The target is a DUF6924 domain-containing protein from Actinomycetes.

Target sequence: MRALPAVTGHDEFDALVVRTDYDDDQAWQDVAAALMEPWGDNKQYEAHVHFMNDPAWAGATVDEVLTAVSAAEDLAVVFLADRTTMQAEYHALLAVTTLTREECEDDEDYEQLTEFGREFRTVAAGVHEVYANLSIGNLGFEEYAAWAHDDPEGIYRSFEQPTAER

Starting binder sequence: RRRSTLYEKLDADKEEAKKTVRRMAFFSGYAVGGIPELKDLLREYLEDGSEESLKKVVEYLRENRDEVLEKRDEVYR

Computed backbone of the complex, before any changes:
């Protein structure tokens, strides 16, 4: 079993982003810059993100990340900046639910909450939106997964995403 | 109707309700759909942290559940 860094210094208001690909530092800097931009219709909300940027995470699987994070934090969702994030045009991050069957009333409830899977891709602005609404319980993970599933490229694009001219 | 765990969190216990209200106050410009009275109650709680202010927020959310959920649905269709 590989040793993964401890999750330290995480503030409950920060979305947690784990970098798992370390082959292209410039791509990561572009991803991190996008995640630090103000968001919202008029860019009125500050970005609040915590980066796990340590080469010890290189190549960590979703399950390895979830195990390490769940041991240290009580989060509804974790985000990975993986190889796909670095190489894809939109730099879409992987949102991963921390939901377990044990947290659900029964198997039918779990199946409904995971109807569209346990993962979906999101643009950087969506990281903040998803984290905020899941943290207060306003919307469920499955709502965002369904919206991503309906997208032609399988990406949650955030409600007010501008064109990609930047 | 879209699923929400907000009210489950508010009913779980006092500490979970406090966490939830604090998060709502932090994210309130985005997450609660622009309900002016709720925003004012959340601001009051952030300023004094009192049990009375917390109770006002929780009571408003319970008494206005349909409006709160309807405003969420209007934002997210």
């Amino acid at each position: 079993m590989r040793a993964l860094p401890a999750v330290t210094g995480h503030d409950e208001f920060d979305a947690l982003v784990v970098r798992t690909d370390y082959d292209d530092d410039q791509a990561w800097q572009d991803v991190a810059a996008a995640l630090m931009e103000p968001w919202g219709d008029n860019k009125q909300y500050e970005a609040h993100v915590h980066f796990m940027n340590d080469p010890a995470w290189a190549g960590a699987t979703v399950d390895e990340v979830l195990t390490a994070v769940s041991a240290a934090e009580d989060l509804a969702v974790v985000f990975l900046a993986d190889r796909t994030t670095m190489q894809a045009e939109y730099h879409a991050l992987l949102a991963v639910t921390t939901l377990t069957r044990e947290e659900c009333e029964d198997d039918e409830d779990y199946e409904q909450l995971t109807e569209f899977g346990r993962e979906f891709r999101t643009v950087a602005a969506g990281v903040h939106e998803v984290y905020a609404n899941l943290s207060i319980g306003n919307l469920g993970f499955e709502e965002y997964a369904a919206w991503a599933h309906d997208d032609p490229e399988g990406i949650y694009r955030s409600f007010e995403q501008p064109t990609a001219e930047r | 109707r879209r699923r929400s765990t907000l009210y489950e969190k508010l009913d779980a216990d006092k500490e979970e309700a406090k966490k939830t209200v604090r998060r709502m106050a932090f994210f309130s410009g985005y997450a609660v759909g622009g309900i002016p009275e709720l925003k004012d109650l959340l601001r009051e709680y952030l300023e004094d942290g009192s049990e009375e202010s917390l109770k006002k927020v929780v009571e408003y959310l319970r008494e206005n559940r349909d409006e709160v959920l309807e405003k969420r649905d209007e934002v997210y269709r």

All structures and binding effects described here are computational predictions rather than measurements.

## Mutant 1: Y76V

Binder Y76, in helix 4, hydrogen-bonds to target N133 and lies against N133, L139 and W147. With valine here, the mutant comes out behind in the prediction and is dropped. V76 reaches only target L139, and losing N133 and W147 together probably accounts for the cost.

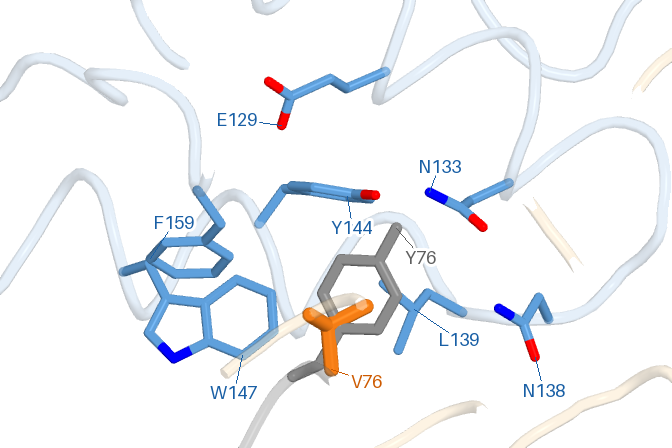
Y76V near target N133, L139 and W147, with the old side chain in gray, the new one in orange and target residues in blue. Only one of the repeated predictions is pictured each time, with dashes for its possible hydrogen bonds; the text follows the consensus of the predictions, so the two can differ.

## Mutant 2: R22M+R23W+F27R

In binder helix 2, R22 and R23 form salt bridges with target E12 and touch F13 and S135, respectively. Binder F27 sits against target F13, Y131 and A132. The prediction puts this mutant behind the parent sequence, which stays. No reliable pose emerges. Removing both salt bridges and placing a charge against a largely nonpolar patch could each contribute.

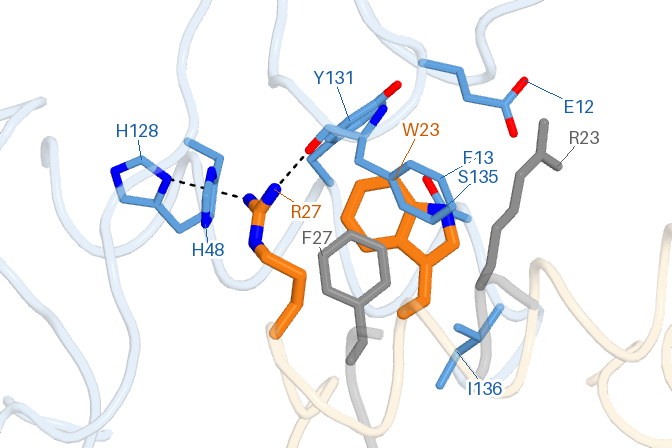
F27R and R23W with target E12, F13, Y131 and S135.

## Mutant 3: R22H

Binder R22, which contacts target E12 and F13, is now mutated alone. The mutant comes out about level in the prediction and is not adopted. H22 keeps target F13 but loses the salt bridge, and binder Y76 loses target W147. This salt bridge seems dispensable, perhaps because binder R23 still pairs with target E12.

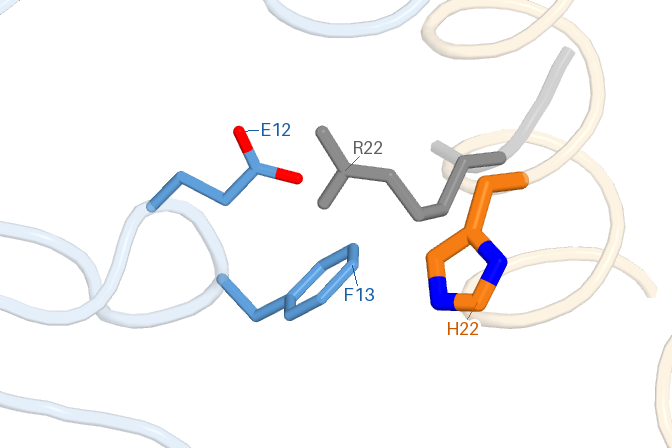
R22H beside target E12 and F13.

## Mutant 4: R3H+Y7F+F26I

R3, in the binder's N-terminal loop, touches target L113 and hydrogen-bonds through its backbone to E143. Binder Y7, in helix 1, has no stable target contact, while binder F26, in helix 2, meets target F13 and H48. This combination comes out ahead in the prediction and becomes the parent sequence.

H3 settles against target A76, T98 and L99, hydrogen-bonding to T98 and the L99 backbone. Binder R2 moves from target E143 to D74 and L75, forming a salt bridge with D74, while binder S4 and T5 lose their hydrogen bonds to target G137. F7 stays off the interface, and I26 retains only target F13. The loop's new anchorage is a plausible source of the gain, although no mutation is isolated here.

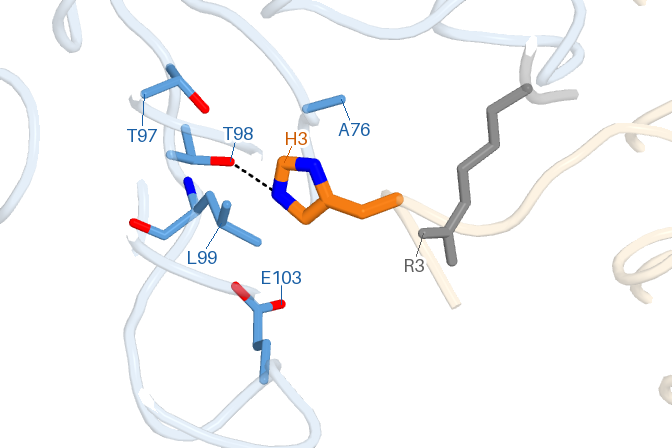
R3H near target A76, T98 and L99, with the old binder superposed on the new pose.

## Mutant 5: L6Q+Y76F

Binder L6, in helix 1, shares a backbone hydrogen bond with target G137. Binder Y76 now hydrogen-bonds to target N133 and rests on L139, W147 and F159. The pair falls far behind in the prediction and is discarded. Its binding mode is uncertain. Phenylalanine lacks the tyrosine hydroxyl, and glutamine might unsettle helix 1, but the effects cannot be separated.

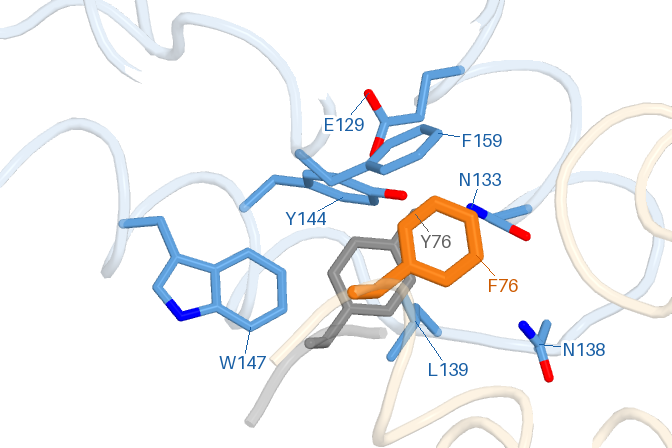
Y76F near target N133, L139, W147 and F159, with the mutant superposed on the parent's pose.

## Mutant 6: T20F+I26L

Within binder helix 2, T20 touches target I136 and I26 touches target F13. In the prediction this mutant lands far behind, so the parent sequence stands. It cannot be placed reliably on the target. A bulky ring at position 20 might crowd target I136, though the leucine may also contribute.

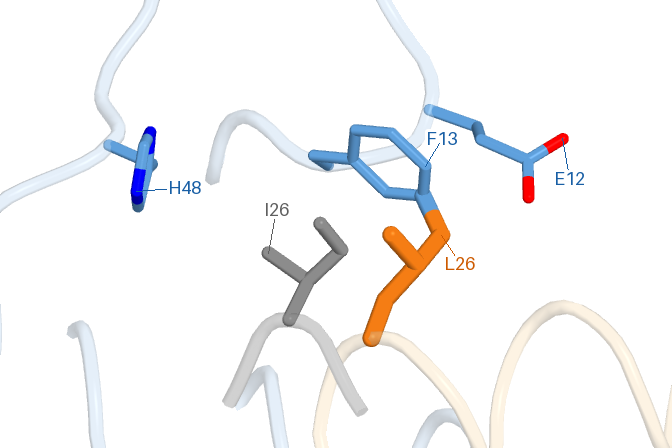
I26L with target E12, F13 and H48.

## Mutant 7: R2M+Y76K

Binder R2 forms salt bridges with target D74 and E103, touches L75 and hydrogen-bonds to the T98 backbone. Binder Y76 contacts target N133, L139, W147 and F159. The mutant comes out behind in the prediction and is set aside.

M2 lies against target D74, L75 and A76 without arginine's polar bonds. K76 gains a salt bridge to target E143 but loses N133 and F159, and binder T20 leaves target I136. The new charge pair apparently cannot offset the combined losses.

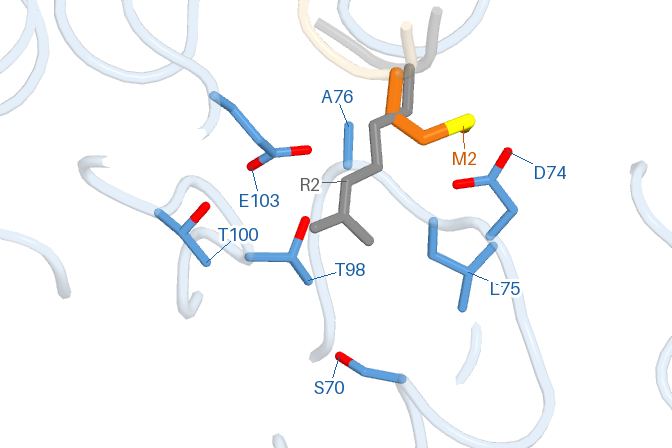
R2M among target D74, L75, A76, T98 and E103.

## Mutant 8: R22P+R23F+R72P

Binder R22 and R23 both touch target F13, and R23 also meets target S135 and pairs with E12. R72, in binder helix 4, contacts target N138 and L139 and hydrogen-bonds to the N138 backbone. The prediction places the mutant far behind, and it is not kept. No dependable pose is found. Proline lacks the amide hydrogen that helical bonding requires, so disruption of helices 2 and 4 is plausible, alongside the loss of arginine contacts.

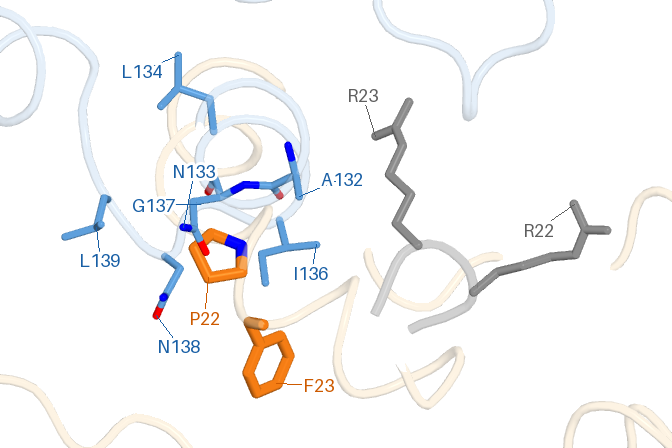
R23F and R22P, with the mutant superposed on the parent's pose and target I136, G137, N138 and L139 drawn.

## Mutant 9: K9Y+Y30I

K9, in binder helix 1, lies against target I136 and G137. Y30, in the loop after binder helix 2, contacts target W39, Y45, E129 and F159, and its backbone hydrogen-bonds to Y45. This mutant ends up behind in the prediction, leaving the parent sequence unchanged. Y9 keeps the same partners, and I30 loses only target E129. The shorter reach of isoleucine may matter, but a cost from K9Y is not excluded.

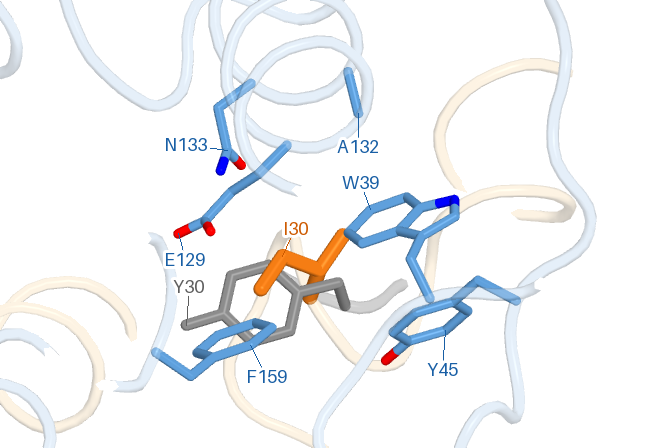
Y30I with target W39, Y45, E129 and F159.

## Mutant 10: H3L+Y30V+A31N

Binder H3 hydrogen-bonds to target T98 and L99, and binder Y30 sits among target W39, Y45, E129 and F159. Its loop neighbor A31 only grazes target N133, I136 and N138. Coming out far behind in the prediction, the mutant is dropped. Its pose is unresolved. Leucine cannot make histidine's side-chain hydrogen bonds, valine offers less surface than tyrosine, and asparagine needs more room than alanine, so any of them could contribute.

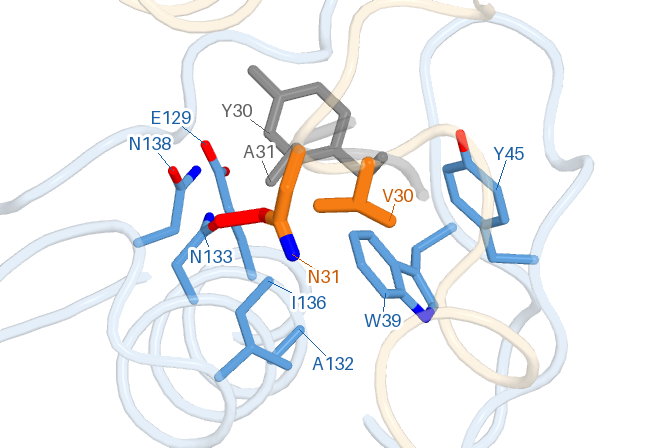
Y30V and A31N near target W39, Y45, N133 and N138.

## Mutant 11: S4N

S4, in the binder's N-terminal loop, makes only glancing contact with target G137. Asparagine comes out behind in the prediction, and serine stays. N4 touches target N138 and hydrogen-bonds to its backbone, while binder K19 gains a salt bridge with target D74. These added contacts do not explain the result.

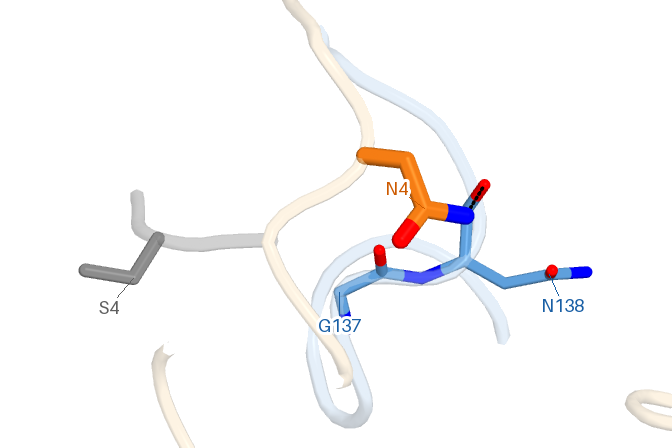
S4N beside target G137 and N138, with the old binder superposed on the new pose.

## Mutant 12: I26V+F27I+Y76S

Binder I26 touches target F13, binder F27 meets target Y131 and A132, and binder Y76 contacts target N133, L139, W147 and F159. The prediction leaves the mutant roughly even with the parent sequence, which is retained.

V26 keeps target F13, I27 meets target F13, H48 and Y131, and S76 holds only target L139 and W147. Elsewhere, binder S28 gains target A132 and I136, and binder K19 pairs with target D74. Binder R2 and R23 lose their salt bridges to target D74 and E12, and binder V75 loses target F159. Gains and losses may cancel.

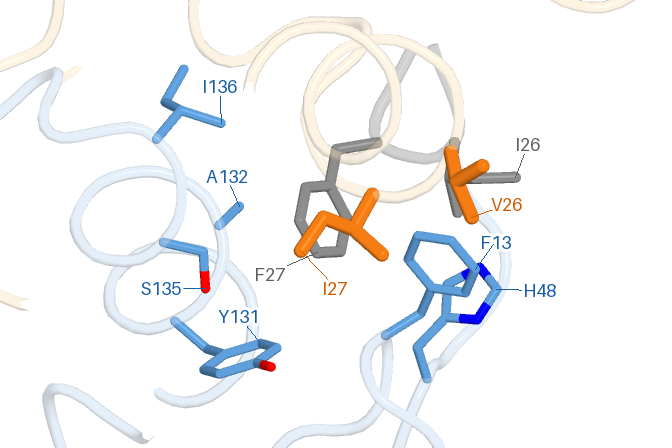
F27I and I26V with target F13, H48, Y131 and A132.

## Mutant 13: H3I+T5Y+F27I

Binder H3 holds target A76, T98 and L99, while T5 in the same loop brushes target I136 and G137. Binder F27 lies on target Y131 and A132. The mutant trails far behind in the prediction and is discarded.

The pose shifts, leaving I3 in faint contact with target Q112, E142 and E143, and binder R2 loses target D74 and L75. Y5 gains a backbone hydrogen bond with target G137, and I27 adds target F13 and H48. Since F27I is tolerated in mutant 12, loss of the loop's anchorage is the likelier cause.

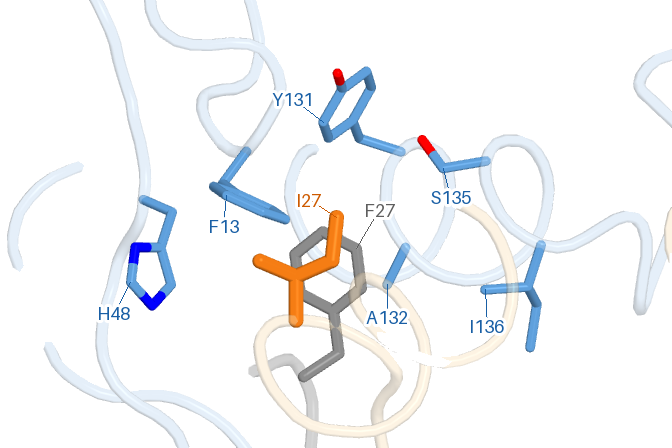
F27I among target F13, H48, Y131 and A132.

## Mutant 14: I26F+R43K

Binder I26, which touches only target F13, reverts to phenylalanine. R43, in binder helix 3, has no persistent target contact. The mutant comes out ahead in the prediction, and both mutations enter the parent sequence.

F26 regains target H48, while K43 stays off the interface. Binder R23 adds a hydrogen bond to the target S135 backbone, and binder F27 and Y30 gain target F13 and A132, respectively. Binder Y30 and V75 lose target F159, and binder R72 loses target L139. A ring spanning target F13 and H48 probably helps, suggesting that mutant 4 gains despite F26I, although R43K is not tested separately.

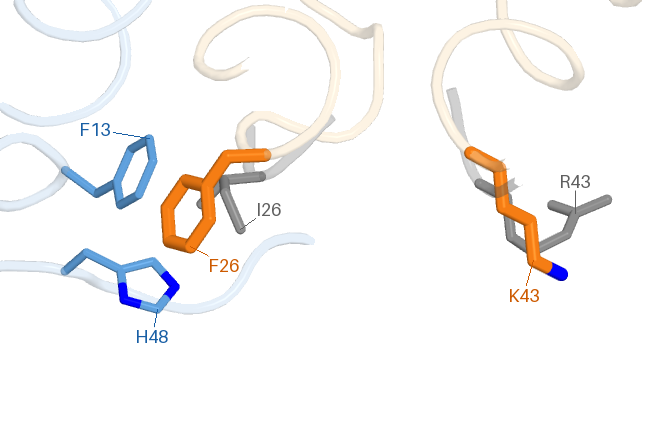
I26F and R43K, with target F13 and H48 drawn.

## Mutant 15: V75M

V75, in binder helix 4, has no stable target contact in the current parent sequence. Methionine comes out ahead in the prediction and is carried forward. M75 reaches target F159, and binder R72 regains target L139. The longer, flexible side chain probably closes the gap to the aromatic ring and helps seat helix 4.

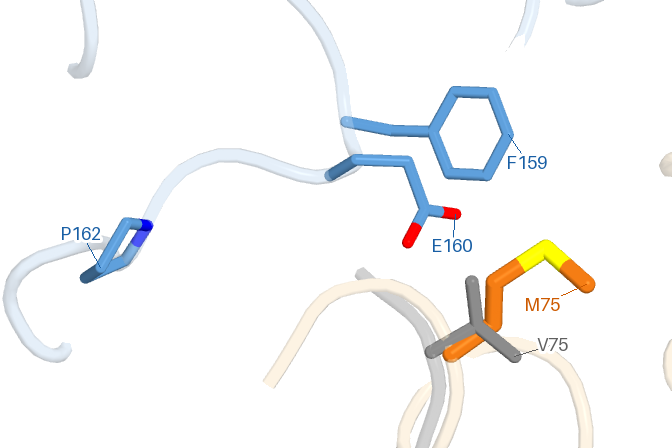
V75M near target F159, E160 and P162.

## Final design and target preferences

Mutant 15 is the best design overall and comes out far ahead of the starting binder in the prediction, with a confidently modelled interface. Its net mutations are R3H+Y7F+R43K+V75M.

Final binder sequence: RRHSTLFEKLDADKEEAKKTVRRMAFFSGYAVGGIPELKDLLKEYLEDGSEESLKKVVEYLRENRDEVLEKRDEMYR

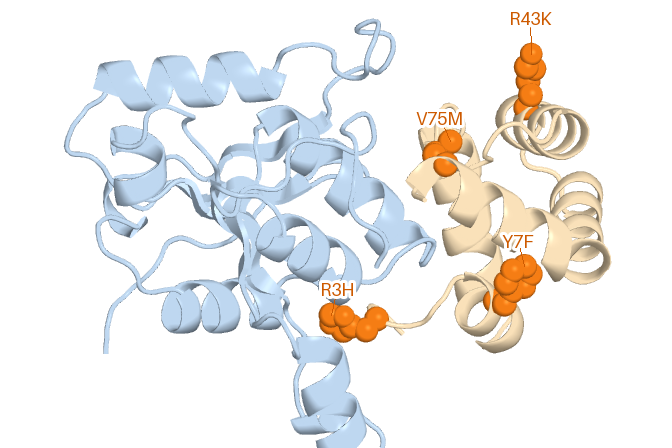
The final complex, with the target in pale blue, the binder in pale orange and side chains that differ from the start as orange spheres.

The predictions favor an N-terminal loop anchored by polar side chains, with binder R2 near acidic target D74 and E103 and binder H3 hydrogen-bonded to target T98 and L99. Binder L6, K9 and M24 cover target I136 and G137.

In the middle of the binder, they favor aromatic rings: F26 and F27 against target F13, H48 and Y131, and Y30 against target W39 and Y45. Binder R22 and R23 supply positive charge for target E12, though position 22 tolerates histidine.

In helix 4, they favor arginine at 72 for target N138, a long nonpolar side chain at 75 for target F159, and tyrosine at 76 to hydrogen-bond with target N133 while covering L139 and W147. Only the preferences at 75 and 76, for serine over asparagine at 4, and the tolerance at 22 rest on single mutations.

The predictions argue against helical prolines, aliphatic replacements at binder positions 2, 3 and 30, and shrinking Y76 without compensating contacts. As S4N shows, extra polar contacts alone do not ensure better predicted binding.